Engineer: The target is a bacterial nuclear transport factor 2 family protein: MKKLVHRWFDVWRKGNFQDIPVTDDFKHTSPYGTIEGKKEYLEVVEANREKFLGHTFEIHDEIYAENKGCIRYTARKDDFFLEVTEWHYLGDGGITEIVSYYNIEERRIDL

The starting design is a 74-residue minibinder: SRPASPEQEARVEAMLEFLRRYFPEAYRQVLRALRRGRLSRRDVFEAIEEFDRTPAGGNLAGAFLRIVARRVRR

Co-folded model of the target and the binder:
Amino acid sequence: MKKLVHRWFDVWRKGNFQDIPVTDDFKHTSPYGTIEGKKEYLEVVEANREKFLGHTFEIHDEIYAENKGCIRYTARKDDFFLEVTEWHYLGDGGITEIVSYYNIEERRIDL
Amino acid sequence: SRPASPEQEARVEAMLEFLRRYFPEAYRQVLRALRRGRLSRRDVFEAIEEFDRTPAGGNLAGAFLRIVARRVRR
């Protein structure tokens, strides 16, 4: 599990997004919704490529079981930062689901 | 207030459809603000322009909503 999670972060550090080590049925859940499918997820990421480039990812905590991991990290670029707690679930041949939680302050946006 | 150009309206519609498809909670919040008159479609267009030049770090919807929130009338 740990190797797959570290490959995931290496992809985001390098920007080679097509190399994410996920299954075809991959799901990515955030506080704002779920994107279903590796292809759909990559379409969103590649359409917004410049917004994801140039970030650092500082891992603070990692906890792994046989088929899942929970990682606490900070993403940074310039004066932007995001503090994340994130679950990664092992599927057949890769990460099959990520469930991501951001810090409470970002969740207090009420329009 | 001046009507938005067809091009500006198209960008607003594309962003709203993107949110509806991939980030429905963000979509619902923006729509609520629009329906209540606390946010105009011009405000959304201006938020899109700022968003295009803003880092997101994997938090597209959150980054967009932060920009929108500064334009919502109390």

How does it sit?

Analyst: All structures and outcomes here are computed predictions, untested by experiment. The binder's first helix lies against target I35, E40 and V44, while its second and fourth helices meet target Y32 and the tail around L111. Its third helix and the following loop meet target K51, with the loop continuing toward F80, L82 and Y102.

Engineer: Does the N59D mutant bind more tightly?

Analyst: Yes, it is predicted to. This loop residue still rests against target L82 and Y102, but aspartate adds a hydrogen bond to Y102 and a salt bridge to target R107. A negative charge with no added bulk seems to suit the site. This becomes the working design.

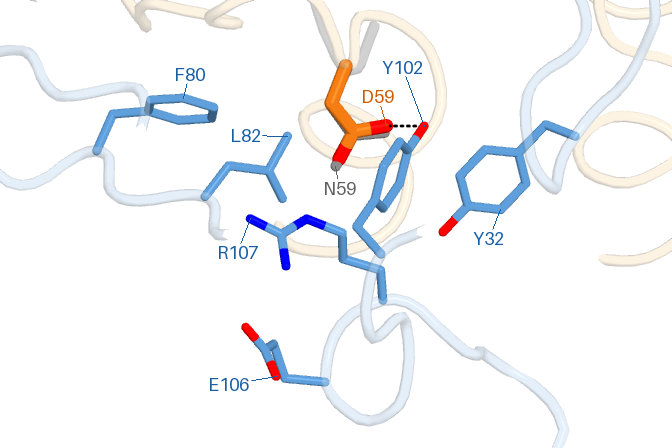
N59D near target Y102 and R107, with the old side chain gray, the new orange and target residues blue. Here and below, any dashes link polar atoms that lie close in one sampled model; only those that persist from model to model count as bonds in the text.

Engineer: True or false: adding Y22A, Q29Y and A56D favors binding.

Analyst: False; predicted binding is far weaker, with no reliable placement. In the working design, Y22 contacts target I35, V44 and E40, Q29 bonds to target I109's backbone, and A56 pairs backbones with target K51. Losing the Y22 ring could be costly, but the swaps cannot be separated.

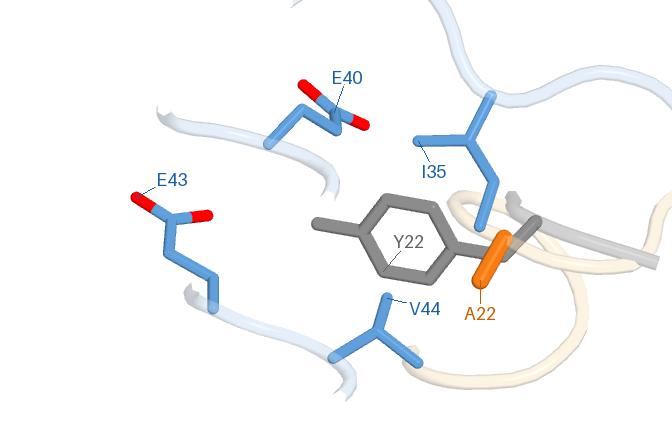
Y22A with target I35, E40, E43 and V44.

Engineer: How does M15H affect the thermodynamic favorability of binding?

Analyst: It is essentially unaffected in the model. Neither side chain at this first-helix position holds a target contact, though binder R32 loses a salt bridge to target D110. The working design keeps methionine.

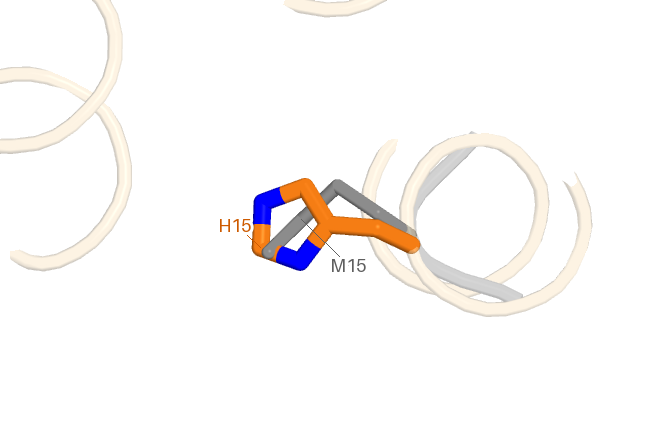
M15H, with no target residue close enough to draw.

Engineer: Does S5T raise, lower or preserve binding?

Analyst: It lowers predicted binding. Neither residue in this N-terminal loop steadily touches the target. Binder R32 loses its bridge to target D110, but that also happens with the neutral M15H, so the contacts don't explain the drop.

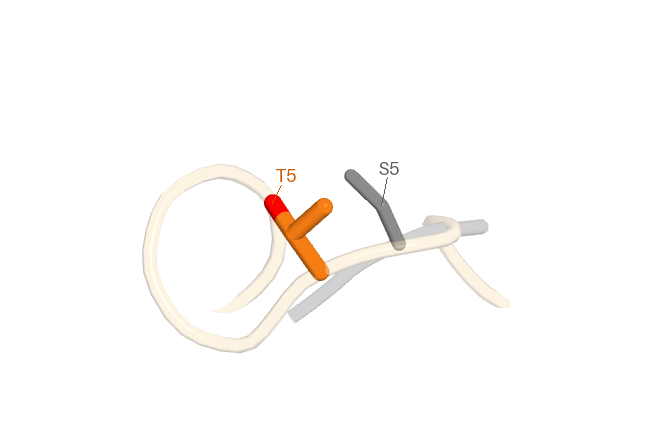
S5T, with no target residue within drawing range.

Engineer: Does D52Q bind more tightly than the working design?

Analyst: No; modelled binding is weaker. D52, in the third helix, makes a backbone hydrogen bond to target K51, which glutamine only grazes. Removing a negative charge beside that lysine may loosen the region; binder P55 also leaves target F80.

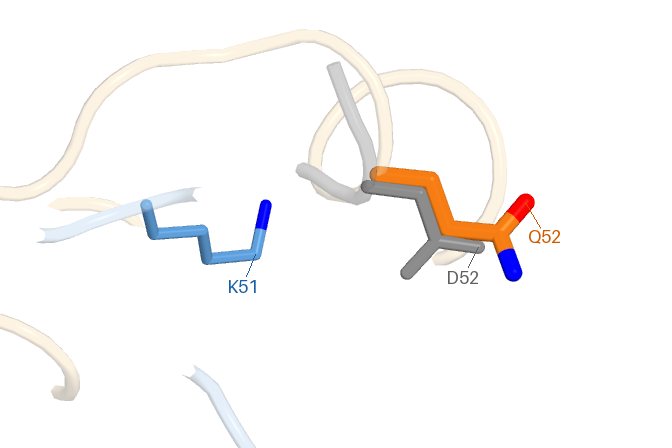
D52Q beside target K51.

Engineer: True or false: R21N, A56G and D59F together favor binding.

Analyst: False; they are predicted to disfavor it strongly, and the pose is uncertain. The swaps remove the charges that pair binder R21 with target E40 and binder D59 with target R107, while glycine may slacken the loop. Any of these could contribute.

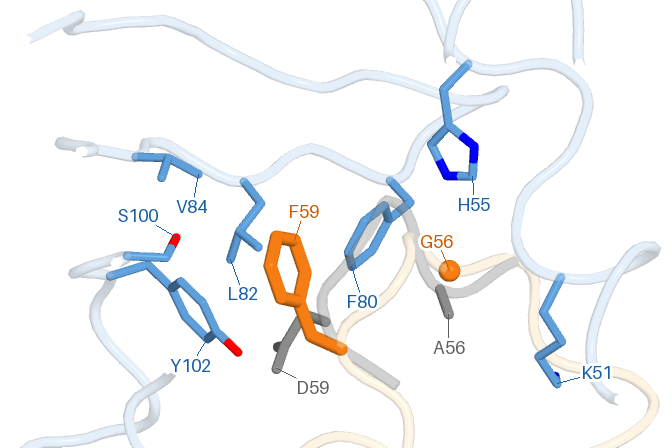
D59F and A56G with target K51, H55, F80, L82 and Y102.

Engineer: What happens to binding favorability with A4P, A33L and D59N?

Analyst: It goes down in the prediction. Binder P4 makes no lasting contact, and L33, in the second helix, reaches target L111. N59 keeps the hydrogen bond to target Y102 but loses the R107 salt bridge. That fits a role for the charge, although binder Q29 and R32 also lose their hold on the target's tail.

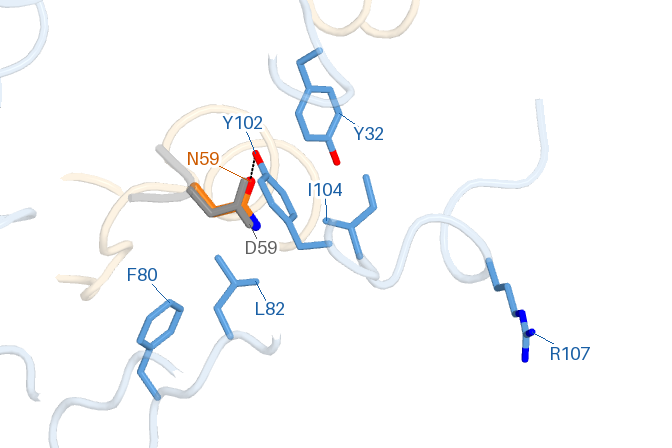
D59N with target F80, L82, Y102 and R107.

Engineer: Do M15H, F51W and A69K raise, lower or preserve binding?

Analyst: They raise predicted binding. In the fourth helix, A69 only brushes target R108, whereas lysine lies against it and hydrogen-bonds to the backbones of target E105 and R108. Binder W51, like phenylalanine, leans on target K51, which gains a salt bridge to binder D52. H15 has no steady contact. No swap earns sole credit, and all three enter the working design.

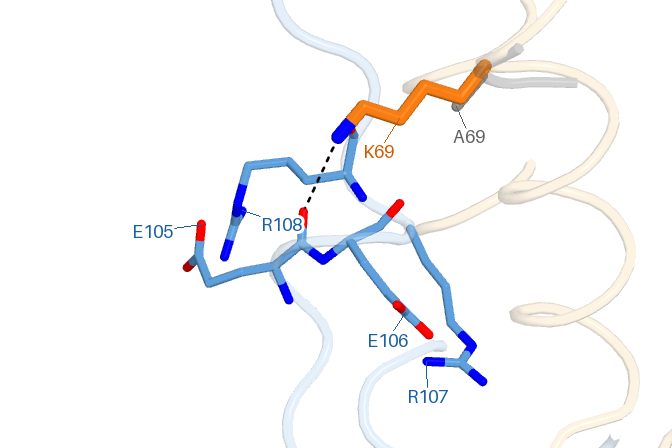
A69K beside target E105, E106, R107 and R108.

Engineer: Does D59W tighten binding from there?

Analyst: No; computed binding is far weaker, without a dependable pose. Tryptophan cannot replace aspartate's salt bridge to target R107, and it may be too bulky beside target L82 and Y102.

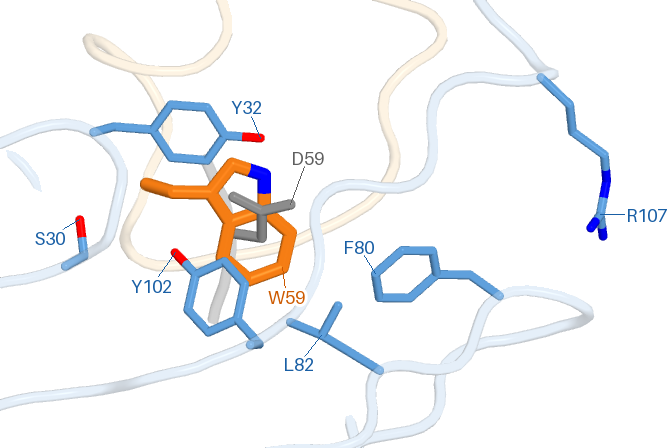
D59W with target Y32, L82, Y102 and R107.

Engineer: True or false: W51R, A56L and G57P favor binding.

Analyst: False; predicted binding falls sharply, and no clear arrangement emerges. Binder W51 and A56 normally contact target K51, while G57's backbone bonds to target H55. Arginine might repel the lysine, and proline might distort the loop.

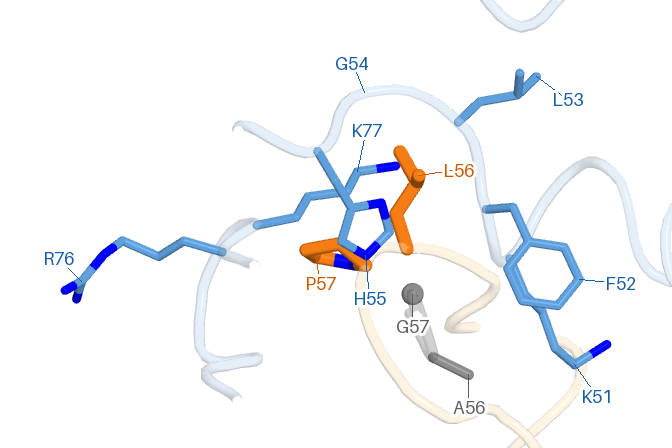
A56L and G57P laid onto the working design's pose, near target K51, F52 and H55.

Engineer: How do W51F, R53E and K69A affect favorability?

Analyst: It goes down in the model. Alanine gives up lysine's bonds to the target E105 and R108 backbones. Binder F51 still meets target K51, and E53, replacing an unengaged arginine, skims it, but binder D52 loses its salt bridge there. Either region could be responsible.

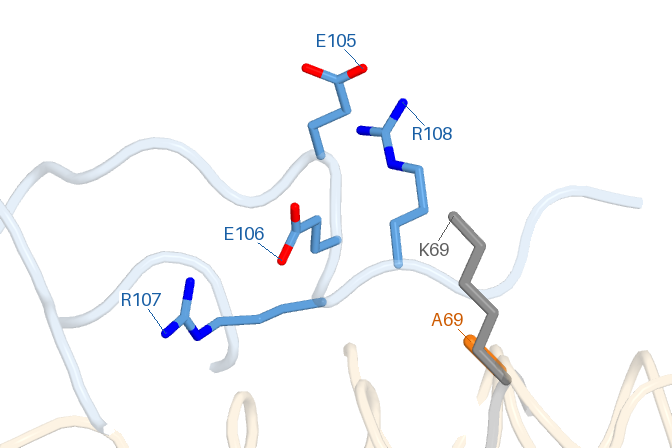
K69A with target E105 through R108.

Engineer: Do Q8E, W51F and R53E raise, lower or preserve binding?

Analyst: They lower predicted binding, even with binder K69 retained. Position 8, in the first helix, has no steady contact either way. Binder D52 again loses its bridge to target K51, suggesting that the third-helix swaps matter, though neither is isolated.

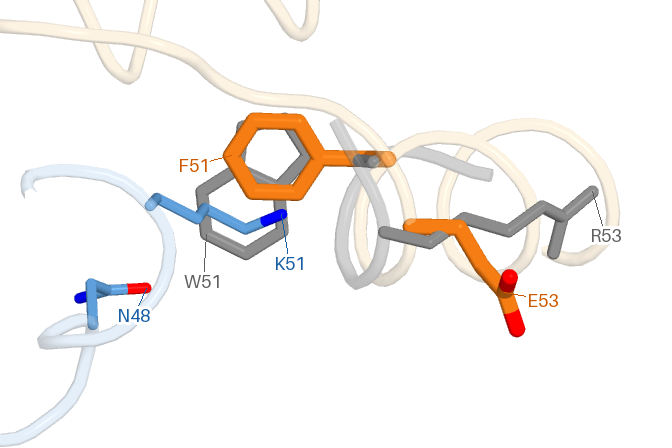
W51F and R53E near target N48 and K51.

Engineer: Does the mutant with S5T, W51F and K69A bind more tightly?

Analyst: No; it is expected to bind far more weakly. Binder K69's hydrogen bonds disappear, along with D52's bridge to target K51. T5 still has no steady contact, but it is unfavorable alone and may add to the loss.

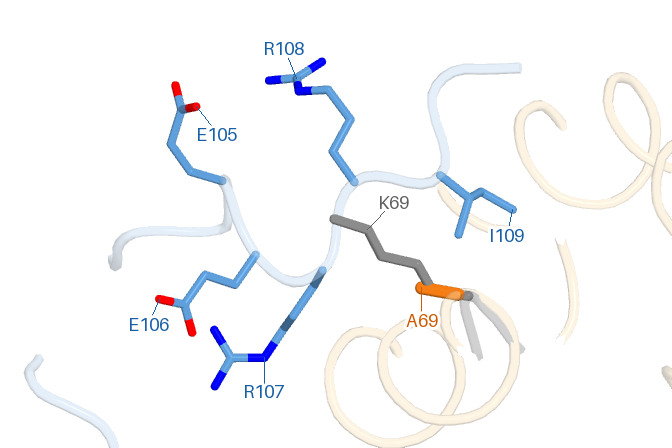
K69A with target E105 through I109.

Engineer: True or false: L65S favors binding.

Analyst: False; the model strongly disfavors it and cannot place the binder reliably. L65, in the fourth helix, nestles against target Y32 and R107. Small, polar serine probably cannot supply the nonpolar surface that this patch needs.

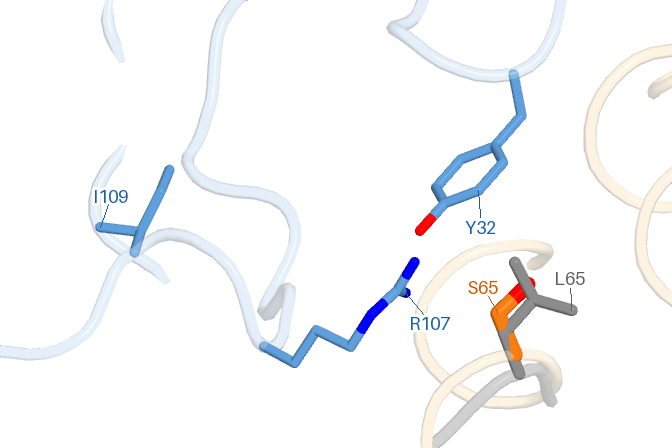
L65S with target Y32, R107 and I109.

Engineer: How does favorability respond to D59L?

Analyst: It drops steeply in the prediction, leaving the pose unresolved. Leucine is much nearer aspartate's size than tryptophan is, so bulk alone seems an unlikely explanation. Both lack the carboxylate that engages target Y102 and R107.

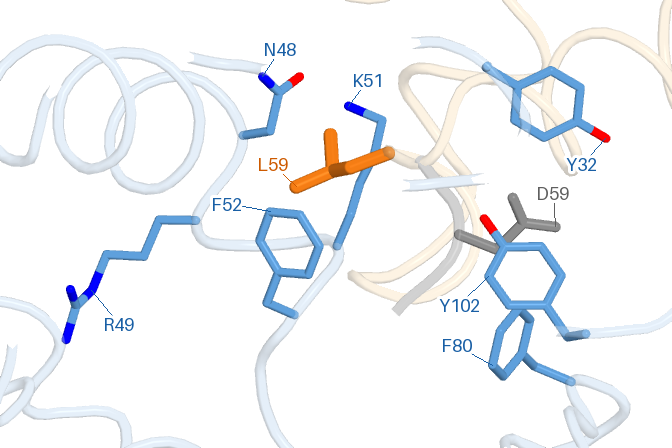
D59L laid onto the working design's pose, with target Y32, F52, F80 and Y102.

Engineer: Do A26L, L60Y and R66Q raise, lower or preserve binding?

Analyst: They greatly lower predicted binding, with no trustworthy pose. Binder A26 sits against target Y32, and L60 against target N48 and F52, so larger residues may crowd both sites. Any relief of repulsion between binder R66 and target R107 apparently cannot compensate.

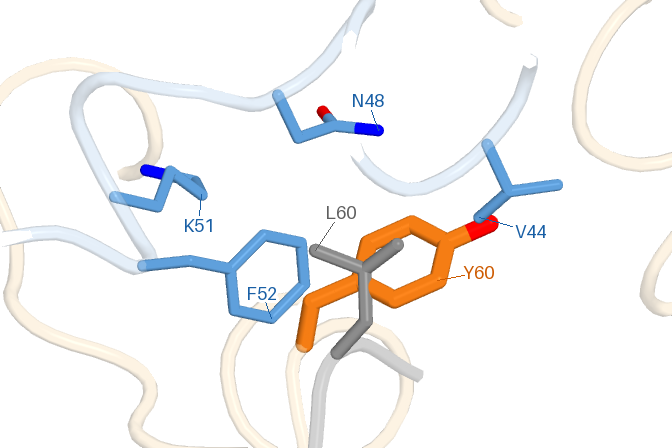
L60Y with target V44, N48, K51 and F52.

Engineer: Does G57F bind more tightly than the working design?

Analyst: No; modelled binding is far weaker. Glycine offers a backbone bond to target H55, whereas the new ring reaches target W12, F52, H55, A75, F80 and the target's own F57. Yet binder E25 loses its backbone pairing with target Y32, and binder Q29 its packing against target I109. Filling this pocket may pull the second helix out of place.

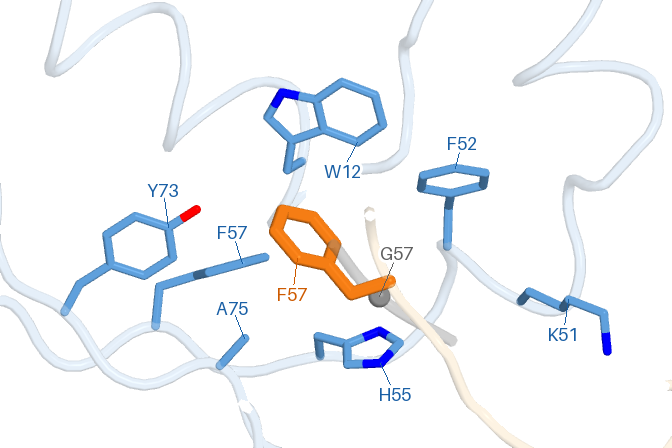
Binder G57F among target W12, F52, H55, F57 and A75.

Engineer: True or false: Q29R, G58P and K69A favor binding.

Analyst: True, and by a large predicted margin. In the second helix, R29 trades a hydrogen bond to target I109's backbone for a salt bridge to target E106, while lying along I109 and L111. Binder G58 scarcely meets the target, but proline fits against target H55, A75 and F80 and may stiffen the loop. A69 loses lysine's hydrogen bonds but touches target I109. Their separate contributions are unknown, and all three join the working design.

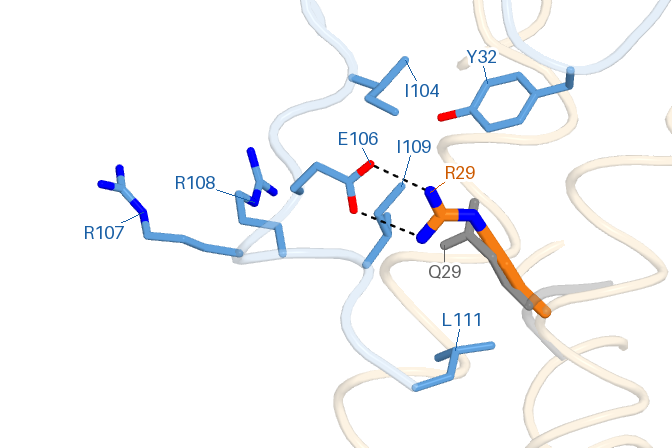
Q29R with target Y32, E106, I109 and L111.

Engineer: How does A69V affect favorability?

Analyst: It goes down sharply in the model. Valine meets target R108 and L111 instead of I109, while binder F23 loses target I35 and V44, and binder P24 loses target G33. The branched side chain may tilt the binder away from those contacts. Alanine stays.

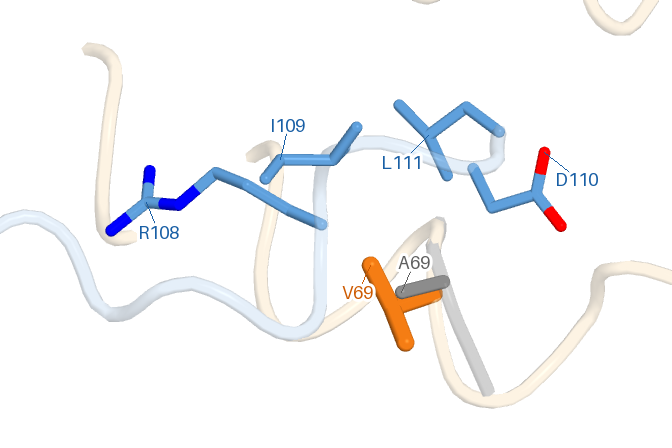
A69V with target R108, I109, D110 and L111.

Engineer: Which design is best overall?

Analyst: The one carrying M15H, Q29R, F51W, G58P and N59D: SRPASPEQEARVEAHLEFLRRYFPEAYRRVLRALRRGRLSRRDVFEAIEEWDRTPAGPDLAGAFLRIVARRVRR

It is predicted to bind far better than the start, with a confidently modelled interface.

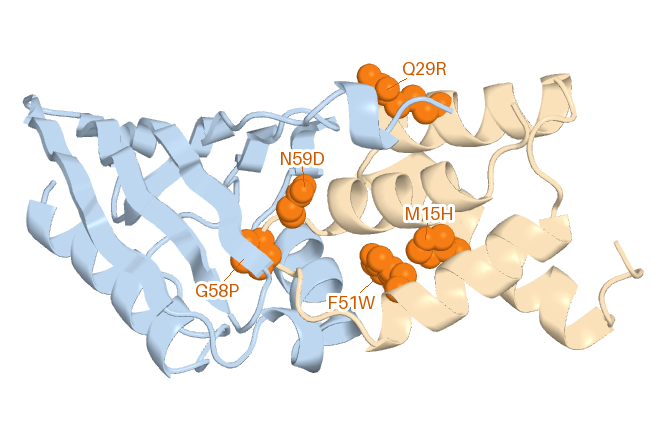
The final complex, target pale blue and binder pale orange, with side chains that differ from the start as orange spheres.

Engineer: What does this target want from a binder?

Analyst: The predictions favor a compact binder loop, with glycine at 57 and aspartate at 59 bonding to target Y102. Aspartate's bridge to target R107 is absent from the final pose, so it may not be the whole explanation. They also favor leucine at 65 against target Y32 and aspartate at 52 beside target K51.

With support only from combined swaps, they favor binder P58 against target H55, A75 and F80, binder R29 facing target E106, and binder W51 on target K51, while retaining Y22 and L60 for packing. At binder position 69, alanine and lysine each appear in an improved mutant, whereas valine fares poorly.

The predictions argue against hydrophobic residues at 59, a small polar residue at 65, and bulk at 57 that gains local contacts while the binder loses its hold elsewhere.